# Fitting a nanobody to phosphoserine phosphatase

A surface of leucine-rich helices and short loops poses a mixed chemical problem: a binder must cover greasy side chains without stranding the polar groups among them away from water. Here that surface belongs to a bacterial phosphoserine phosphatase, and the binder is a nanobody with three binding loops, CDR1, CDR2 and CDR3.

Target sequence: MIEQNNRVLALFDFCETLVEFQSAARYLEIIANYRGYNMKQGLGHRVCAKLKRKVGKRIQKVLPKSYRNKFIQKPVNFEVLRGLGLKEAENIAQDFFEKELLLRVNERIMERVRYHQKLGHTIAIVSGGFEIYIRIFAKHFGIQYVVAVSLESSEGVLSGNMAGIHTMEHRKLYKLSQTLDLSMYDLAQSYAYSDCPSDIPLLSLVGNGIVVECGKDIEWAKILGFEIV

Starting nanobody: EVQLVESGGGLVQPGGSLRLSCAASGFTIEFFAMSWVRQAPGKGLEWIGRIVPLDIKDYNPSLKSLVTISRDNSKNTLYLQMNSLRAEDTATYYCATGLGGGGDFGGLKYWGQGTTVTVSS

In silico complex, binder last:
Amino acid sequence: MIEQNNRVLALFDFCETLVEFQSAARYLEIIANYRGYNMKQGLGHRVCAKLKRKVGKRIQKVLPKSYRNKFIQKPVNFEVLRGLGLKEAENIAQDFFEKELLLRVNERIMERVRYHQKLGHTIAIVSGGFEIYIRIFAKHFGIQYVVAVSLESSEGVLSGNMAGIHTMEHRKLYKLSQTLDLSMYDLAQSYAYSDCPSDIPLLSLVGNGIVVECGKDIEWAKILGFEIV
Amino acid sequence: EVQLVESGGGLVQPGGSLRLSCAASGFTIEFFAMSWVRQAPGKGLEWIGRIVPLDIKDYNPSLKSLVTISRDNSKNTLYLQMNSLRAEDTATYYCATGLGGGGDFGGLKYWGQGTTVTVSS
Repeated sequence: MIEQNNRVLALFDFCETLVEFQSAARYLEIIANYRGYNMKQGLGHRVCAKLKRKVGKRIQKVLPKSYRNKFIQKPVNFEVLRGLGLKEAENIAQDFFEKELLLRVNERIMERVRYHQKLGHTIAIVSGGFEIYIRIFAKHFGIQYVVAVSLESSEGVLSGNMAGIHTMEHRKLYKLSQTLDLSMYDLAQSYAYSDCPSDIPLLSLVGNGIVVECGKDIEWAKILGFEIV
Repeated sequence: EVQLVESGGGLVQPGGSLRLSCAASGFTIEFFAMSWVRQAPGKGLEWIGRIVPLDIKDYNPSLKSLVTISRDNSKNTLYLQMNSLRAEDTATYYCATGLGGGGDFGGLKYWGQGTTVTVSS
């Protein structure tokens, strides 16, 4: 029997890592259609896609400070969510999980999840997506922790605001540090998986930062020397 | 271009203290793992420690009580504070980084030229 090692942490981004699409944008689109909301697909709900903008050939040099500044987090408000019942949002999240998330799981990366589970590693999803559907995914696959966007609600109704610390861009590290006591883990032996340059701090937090190839530009990962799968 | 330039080395008496600096250019140290490594005369490389995002530090256990790594992100500068120095701490001190978590042995691709610390009466 292989020795269990709960001091090793395995961190997974969700969109374009564990699932093969932009789940937050899709969830908001589903809610907009449900409510009859005429929402432009370029507005605030596309935060991930906007922040993952390709870095041109000049990135062949090491990333400059101006490149980093493209990932500065902005306040985010999701108008399409305002006034929606929390139970309705949860029911939509369950349906989204069953009809879309399960069909688009990245099996290559799920094998990494199973590998870490077999070794007793602590696993966390660290995502700019919404906790409301990611927790359903995590429960289904036996994933222990979720660090993602929490939606603010009052008396069973969504306000359209995020609750607490934003987990978009590099701010997910702040929420991670509030959710897990990182001093309890051997970060040098720990893992992180992500497809996005905005996650460079997450990938650099651990000794085994791994960039997931997903059909988008990965030249930044090659230039910086990250392992690519 | 990535550059790392160490400074602050020199002659120090046993029991003394010294702070080394590593000025980084070509990248922003706040978002990457940064390491200190030393090499005593005639010896191999000895890893001292590293600082990663959120300013979390990880030290060589044998040196943990003698050193402190810090950085000033506004100056893009890494520091190594050394206290209670002994003759055996005489070495060339390097800052280094791999930038990414690459798969190469060692993993540290970019190195400064080093700064020499001599601990002698």

All structures and binding changes are computed predictions rather than measurements. Each step compares one mutation with the baseline, the best design so far. Residues are numbered sequentially along each chain, not by an antibody scheme.

## The loop bases

Problem: After the glycine 98 to arginine mutation, does predicted binding go down?

Solution: Yes, sharply. In CDR3, Gly98 only grazes the target's Leu224, and with arginine the nanobody cannot be placed reliably. There may be too little room for a long, charged side chain.

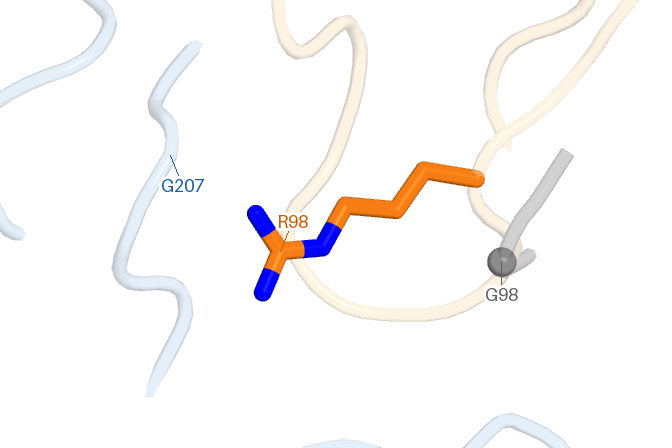
Glycine 98 (gray) to arginine (orange), with the target's Gly207 (blue). Dashes in these pictures mark polar contacts in a single prediction; the discussion ignores those that don't recur across predictions.

Problem: What does glycine 26 to serine do to predicted affinity?

Solution: Nothing meaningful, so glycine stays. This CDR1 residue brushes the target's Val62. With serine the pose shifts and it also brushes Lys61, but both contacts seem too slight to matter.

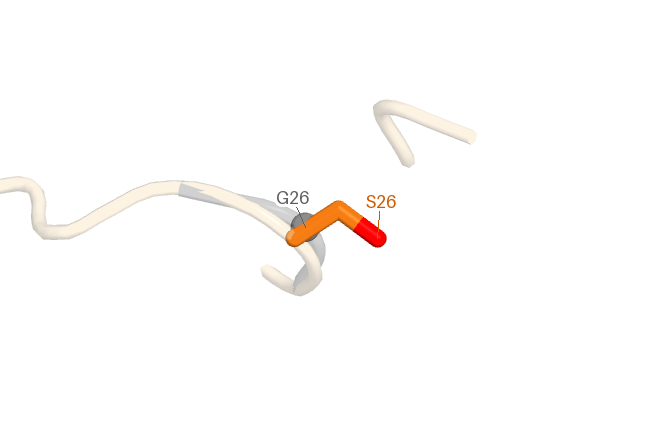
Glycine 26 to serine, with no target residue close enough to draw.

Problem: Is it true that arginine 50 to glutamine leaves binding unaffected?

Solution: No, predicted binding drops steeply. Arg50 in CDR2 rests against the target's Ala188, whereas the glutamine variant finds no convincing pose. Arginine's reach or charge may help organize this edge of the interface.

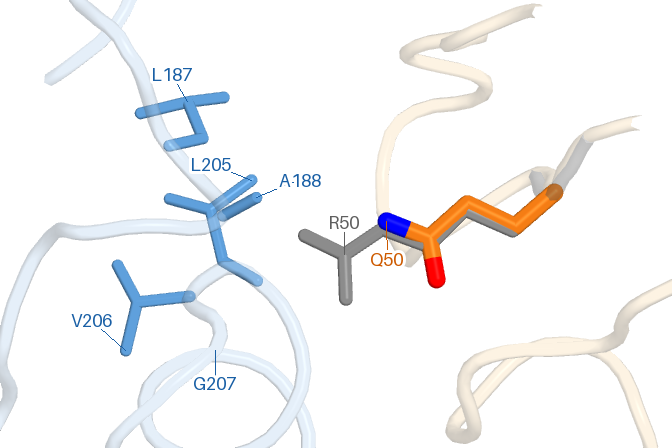
Arginine 50 to glutamine, laid onto the baseline pose beside the target's Leu187, Ala188 and Leu205 to Gly207.

## Around the target's Ser204, and out along CDR3

Problem: What is the net effect of changing alanine 33 to arginine?

Solution: A gain in predicted binding, and this becomes the baseline. Ala33 in CDR1 scarcely reaches the target's Ser204. Arginine lies against it and hydrogen-bonds to the backbone of Ser204 and Val206. The pose shifts, and the binder's Pro53 gains contact with the target's Leu205. A target helix ends here, and helix ends of this kind often expose carbonyl oxygens, which probably suit arginine's hydrogen-bond donors.

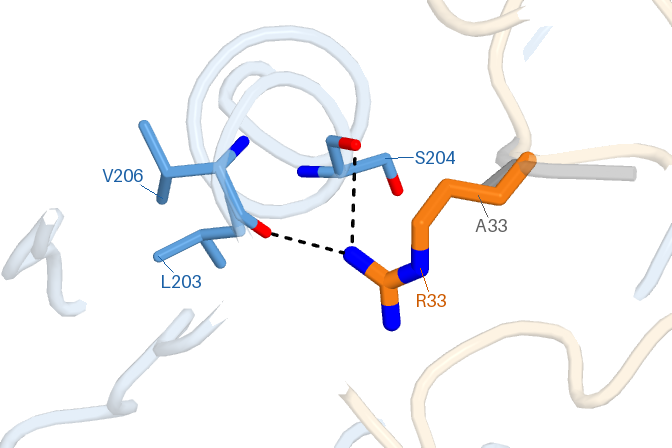
Alanine 33 to arginine, with the target's Leu203, Ser204 and Val206.

Problem: After phenylalanine 105 to isoleucine, does predicted binding fall?

Solution: No, it rises, and the mutation is carried forward. Neither side chain at this CDR3 position touches the target consistently, so the contacts do not explain the gain.

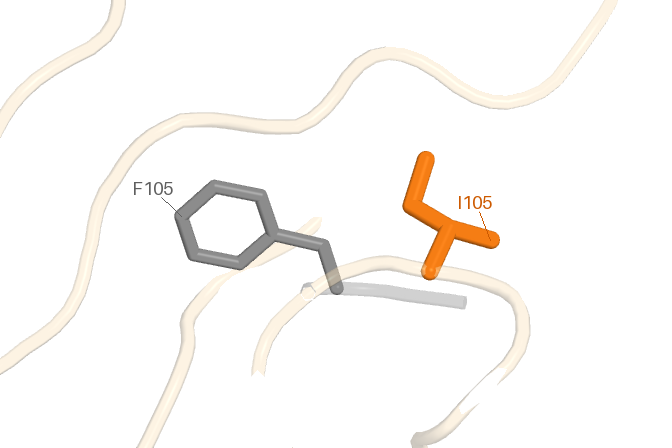
Phenylalanine 105 to isoleucine, with no target residue near enough to show.

Problem: What does arginine 33 to tryptophan do to modelled affinity?

Solution: It lowers it greatly. In the current baseline, Arg33 hydrogen-bonds to the target backbone at Leu203, Ser204 and Val206. Tryptophan bonds to the backbone of Ser204 and Leu205 and spreads over Leu187, Ala188 and Leu205 to Gly207.

The pose moves: the binder's Phe31 and Phe32 gain contacts, but its Val52 leaves the target's Leu205 and its Pro53 leaves Pro201. The broad ring apparently cannot make up for arginine's bonding pattern and the lost CDR2 packing.

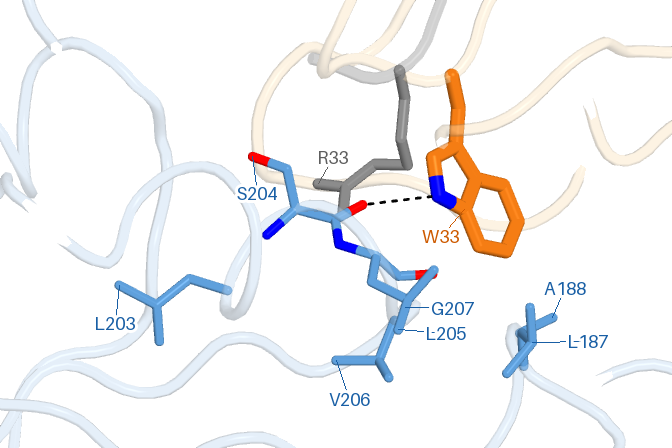
Arginine 33 to tryptophan, with the target's Leu187, Ala188 and Leu203 to Gly207.

Problem: Is binding unaffected by arginine 50 to phenylalanine?

Solution: No, it is predicted to be far weaker. Arg50 now only skims the target's Ala188, and phenylalanine sits more firmly against it. However, the binder's Arg33 loses its bonds to the target's Leu203 and Ser204, along with its packing against Ser204. Position 50 may therefore matter mainly for how it supports neighboring contacts.

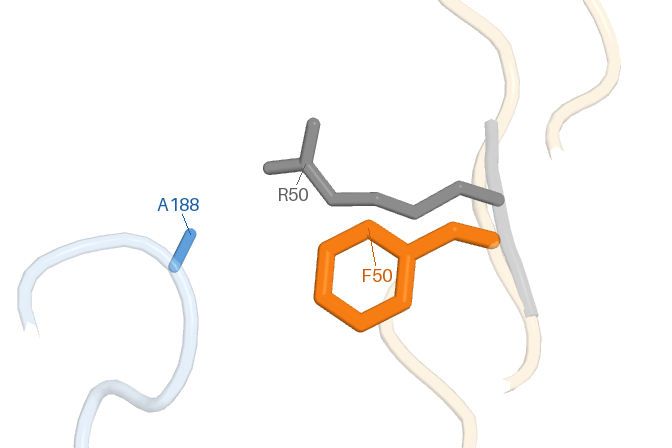
Arginine 50 to phenylalanine, with the target's Ala188.

Problem: What is the net effect of arginine 33 to tyrosine?

Solution: A large loss in predicted binding. Arginine's backbone hydrogen bonds disappear and tyrosine hardly meets the target's Ser204, although the binder's Arg50 settles back against Ala188. A stiff ring with one hydroxyl seems a poor substitute for a flexible chain with several donors.

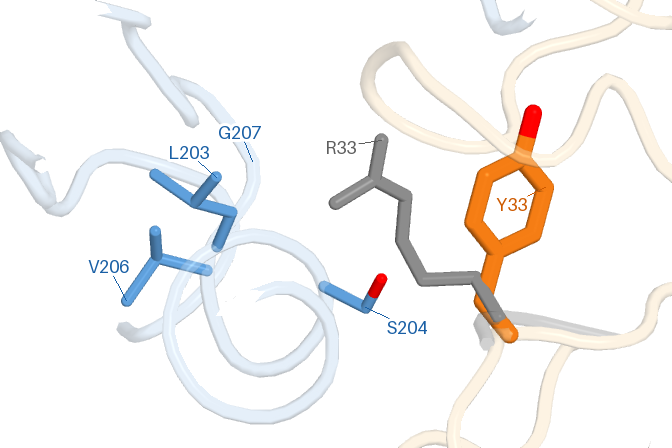
Arginine 33 to tyrosine, with the target's Leu203, Ser204, Val206 and Gly207.

## The target's loops and flanking helices

Problem: After glycine 103 to valine, does computed binding go down?

Solution: No, it goes up, and valine joins the baseline. Gly103 in CDR3 makes no lasting contact, while valine rests on the target's Gly207. Glycine leaves its backbone exposed, so this target loop plausibly offers a seat for a compact nonpolar group.

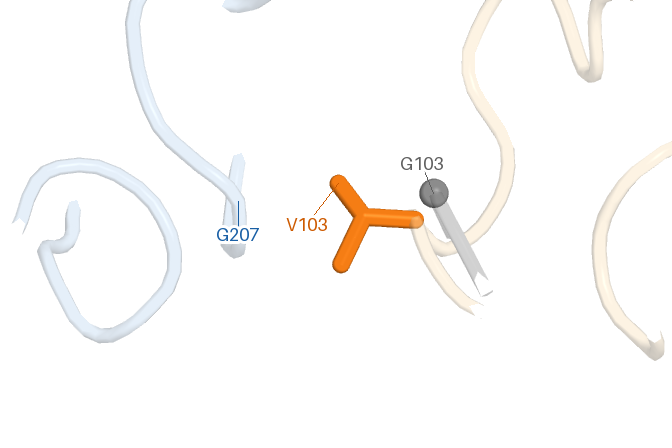
Glycine 103 to valine, with the target's Gly207.

Problem: What does leucine 54 to phenylalanine do to expected affinity?

Solution: It cuts it severely. Leu54 in CDR2 leans on the target's Leu173, and phenylalanine reaches Tyr174 and Ser177 as well. The added contacts do not explain the loss, though a rigid ring may fit this helix less comfortably.

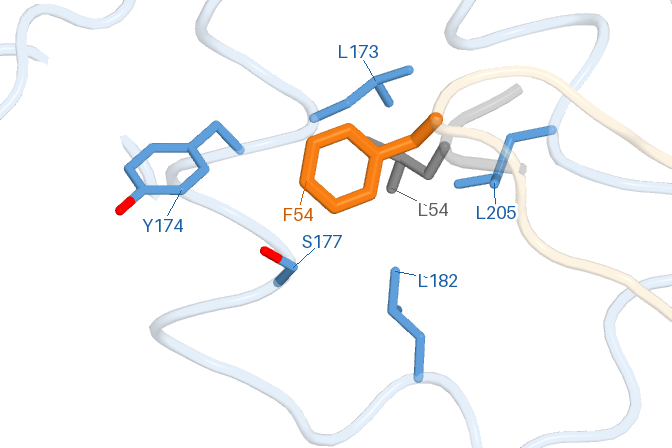
Leucine 54 to phenylalanine, with target residues including Leu173, Tyr174 and Ser177.

Problem: Is it true that glycine 100 to valine makes no difference?

Solution: No, predicted binding falls a long way. Gly100 in CDR3 forms a backbone-to-backbone hydrogen bond with the target's Leu224. Valine trades it for packing against Leu224, Gly225 and Phe226, while the binder's Arg33 loses its bond to Leu203 and its packing against Ser204. A side chain here probably holds the two backbones apart.

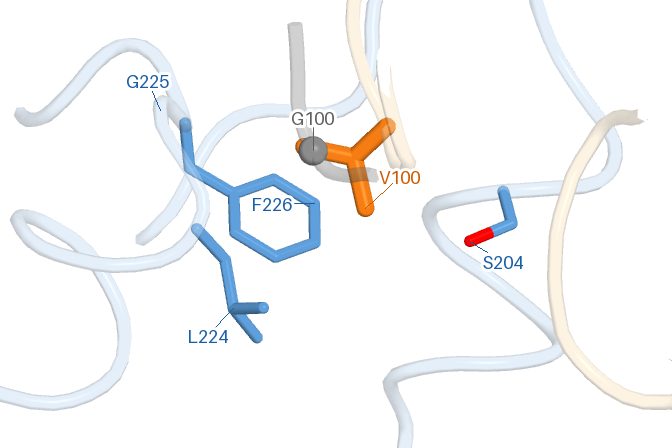
Glycine 100 to valine, with the target's Ser204, Leu224, Gly225 and Phe226.

## CDR1 and its neighboring loops

Problem: What is the net effect of returning arginine 33 to alanine?

Solution: A loss in predicted binding. Alanine gives up the backbone bonds and only brushes the target's Ser204. Elsewhere, the binder's Glu30 gains a salt bridge with the target's Arg58, and its Phe31 meets Arg58 and Ile59, apparently without fully compensating.

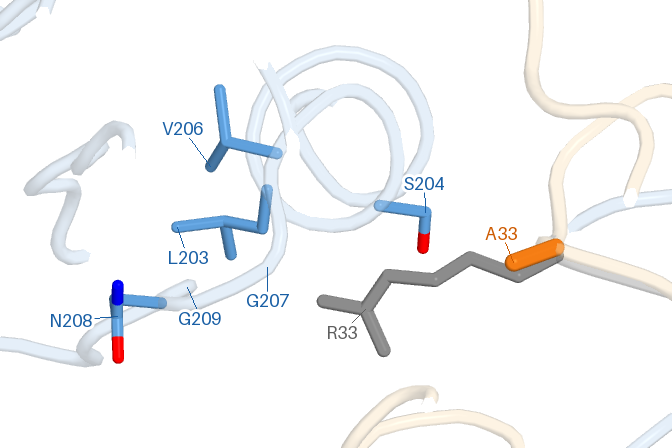
Arginine 33 to alanine, with target residues including Leu203, Ser204 and Val206.

Problem: After isoleucine 29 to methionine, does predicted binding decline?

Solution: No, it stays level, and this step leaves the baseline unchanged. Neither residue holds a contact with the target, which is consistent with a neutral swap between nonpolar side chains.

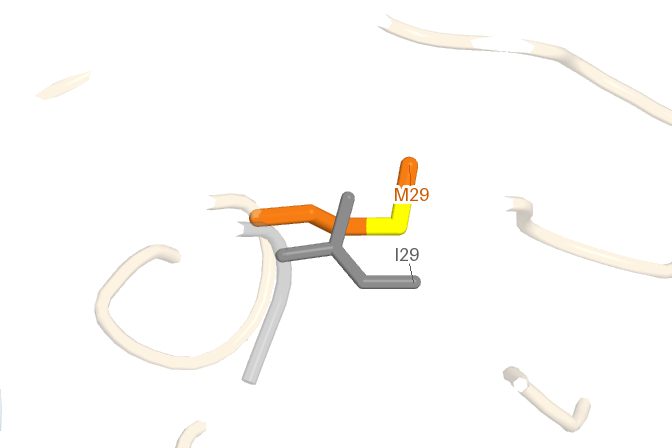
Isoleucine 29 to methionine, with no target residue within drawing range.

Problem: What does glycine 100 to tyrosine do to modelled affinity?

Solution: It lowers it drastically. Where glycine bonds to the backbone of the target's Leu224, tyrosine leaves the nanobody without a dependable pose. As with valine, the likely obstacle is lack of room, or a loop shape that needs glycine.

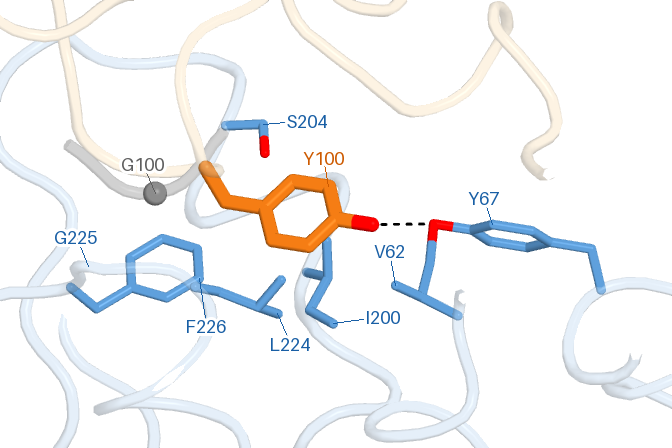
Glycine 100 to tyrosine, with target residues including Ile200, Ser204 and Leu224.

Problem: Would valine 52 to serine leave binding unaffected?

Solution: No, predicted binding drops heavily. Val52 in CDR2 presses against the target's Leu205, and the serine variant cannot be positioned with confidence. A small polar side chain probably covers that leucine poorly.

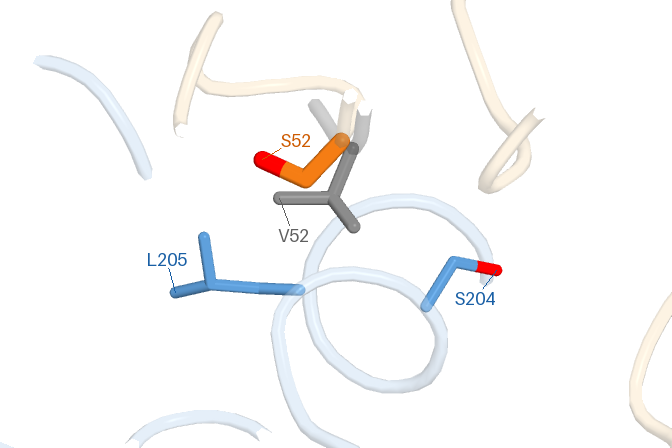
Valine 52 to serine, laid onto the baseline pose beside the target's Ser204 and Leu205.

## The whole interface

The best design of the series combines alanine 33 to arginine, glycine 103 to valine and phenylalanine 105 to isoleucine. Its predicted binding is far better than that of the start, and its interface is modelled with confidence.

Final nanobody: EVQLVESGGGLVQPGGSLRLSCAASGFTIEFFRMSWVRQAPGKGLEWIGRIVPLDIKDYNPSLKSLVTISRDNSKNTLYLQMNSLRAEDTATYYCATGLGGGVDIGGLKYWGQGTTVTVSS

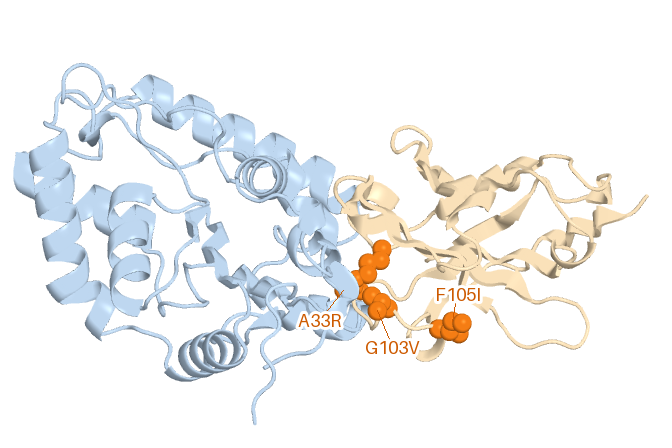
The final complex, with the target pale blue, the binder pale orange and side chains that differ from the start as orange spheres.

The predictions favor nonpolar packing arranged around hydrogen bonds to the target's backbone. In CDR1, aromatic Phe31 and Phe32 cover the target's Ile200, Pro201 and Leu224, while arginine at 33 bonds to the backbone of Leu203, Ser204 and Val206. In CDR2, aliphatic Val52, Pro53, Leu54 and Ile56 meet the target's Leu173, Leu182, Leu187 and Leu205, and position 50 does best as arginine. In CDR3, Leu99 and Gly100 hold the target's Leu224, and compact Val103 covers its Gly207. Isoleucine is preferred to phenylalanine at 105 despite making no steady contact.

The predictions disfavor arginine at binder position 98, added bulk at 100, aromatic rings at 33, 50 or 54, alanine at 33, glutamine at 50 and serine at 52. Above all, they argue against gaining extra packing at the expense of the existing backbone hydrogen bonds.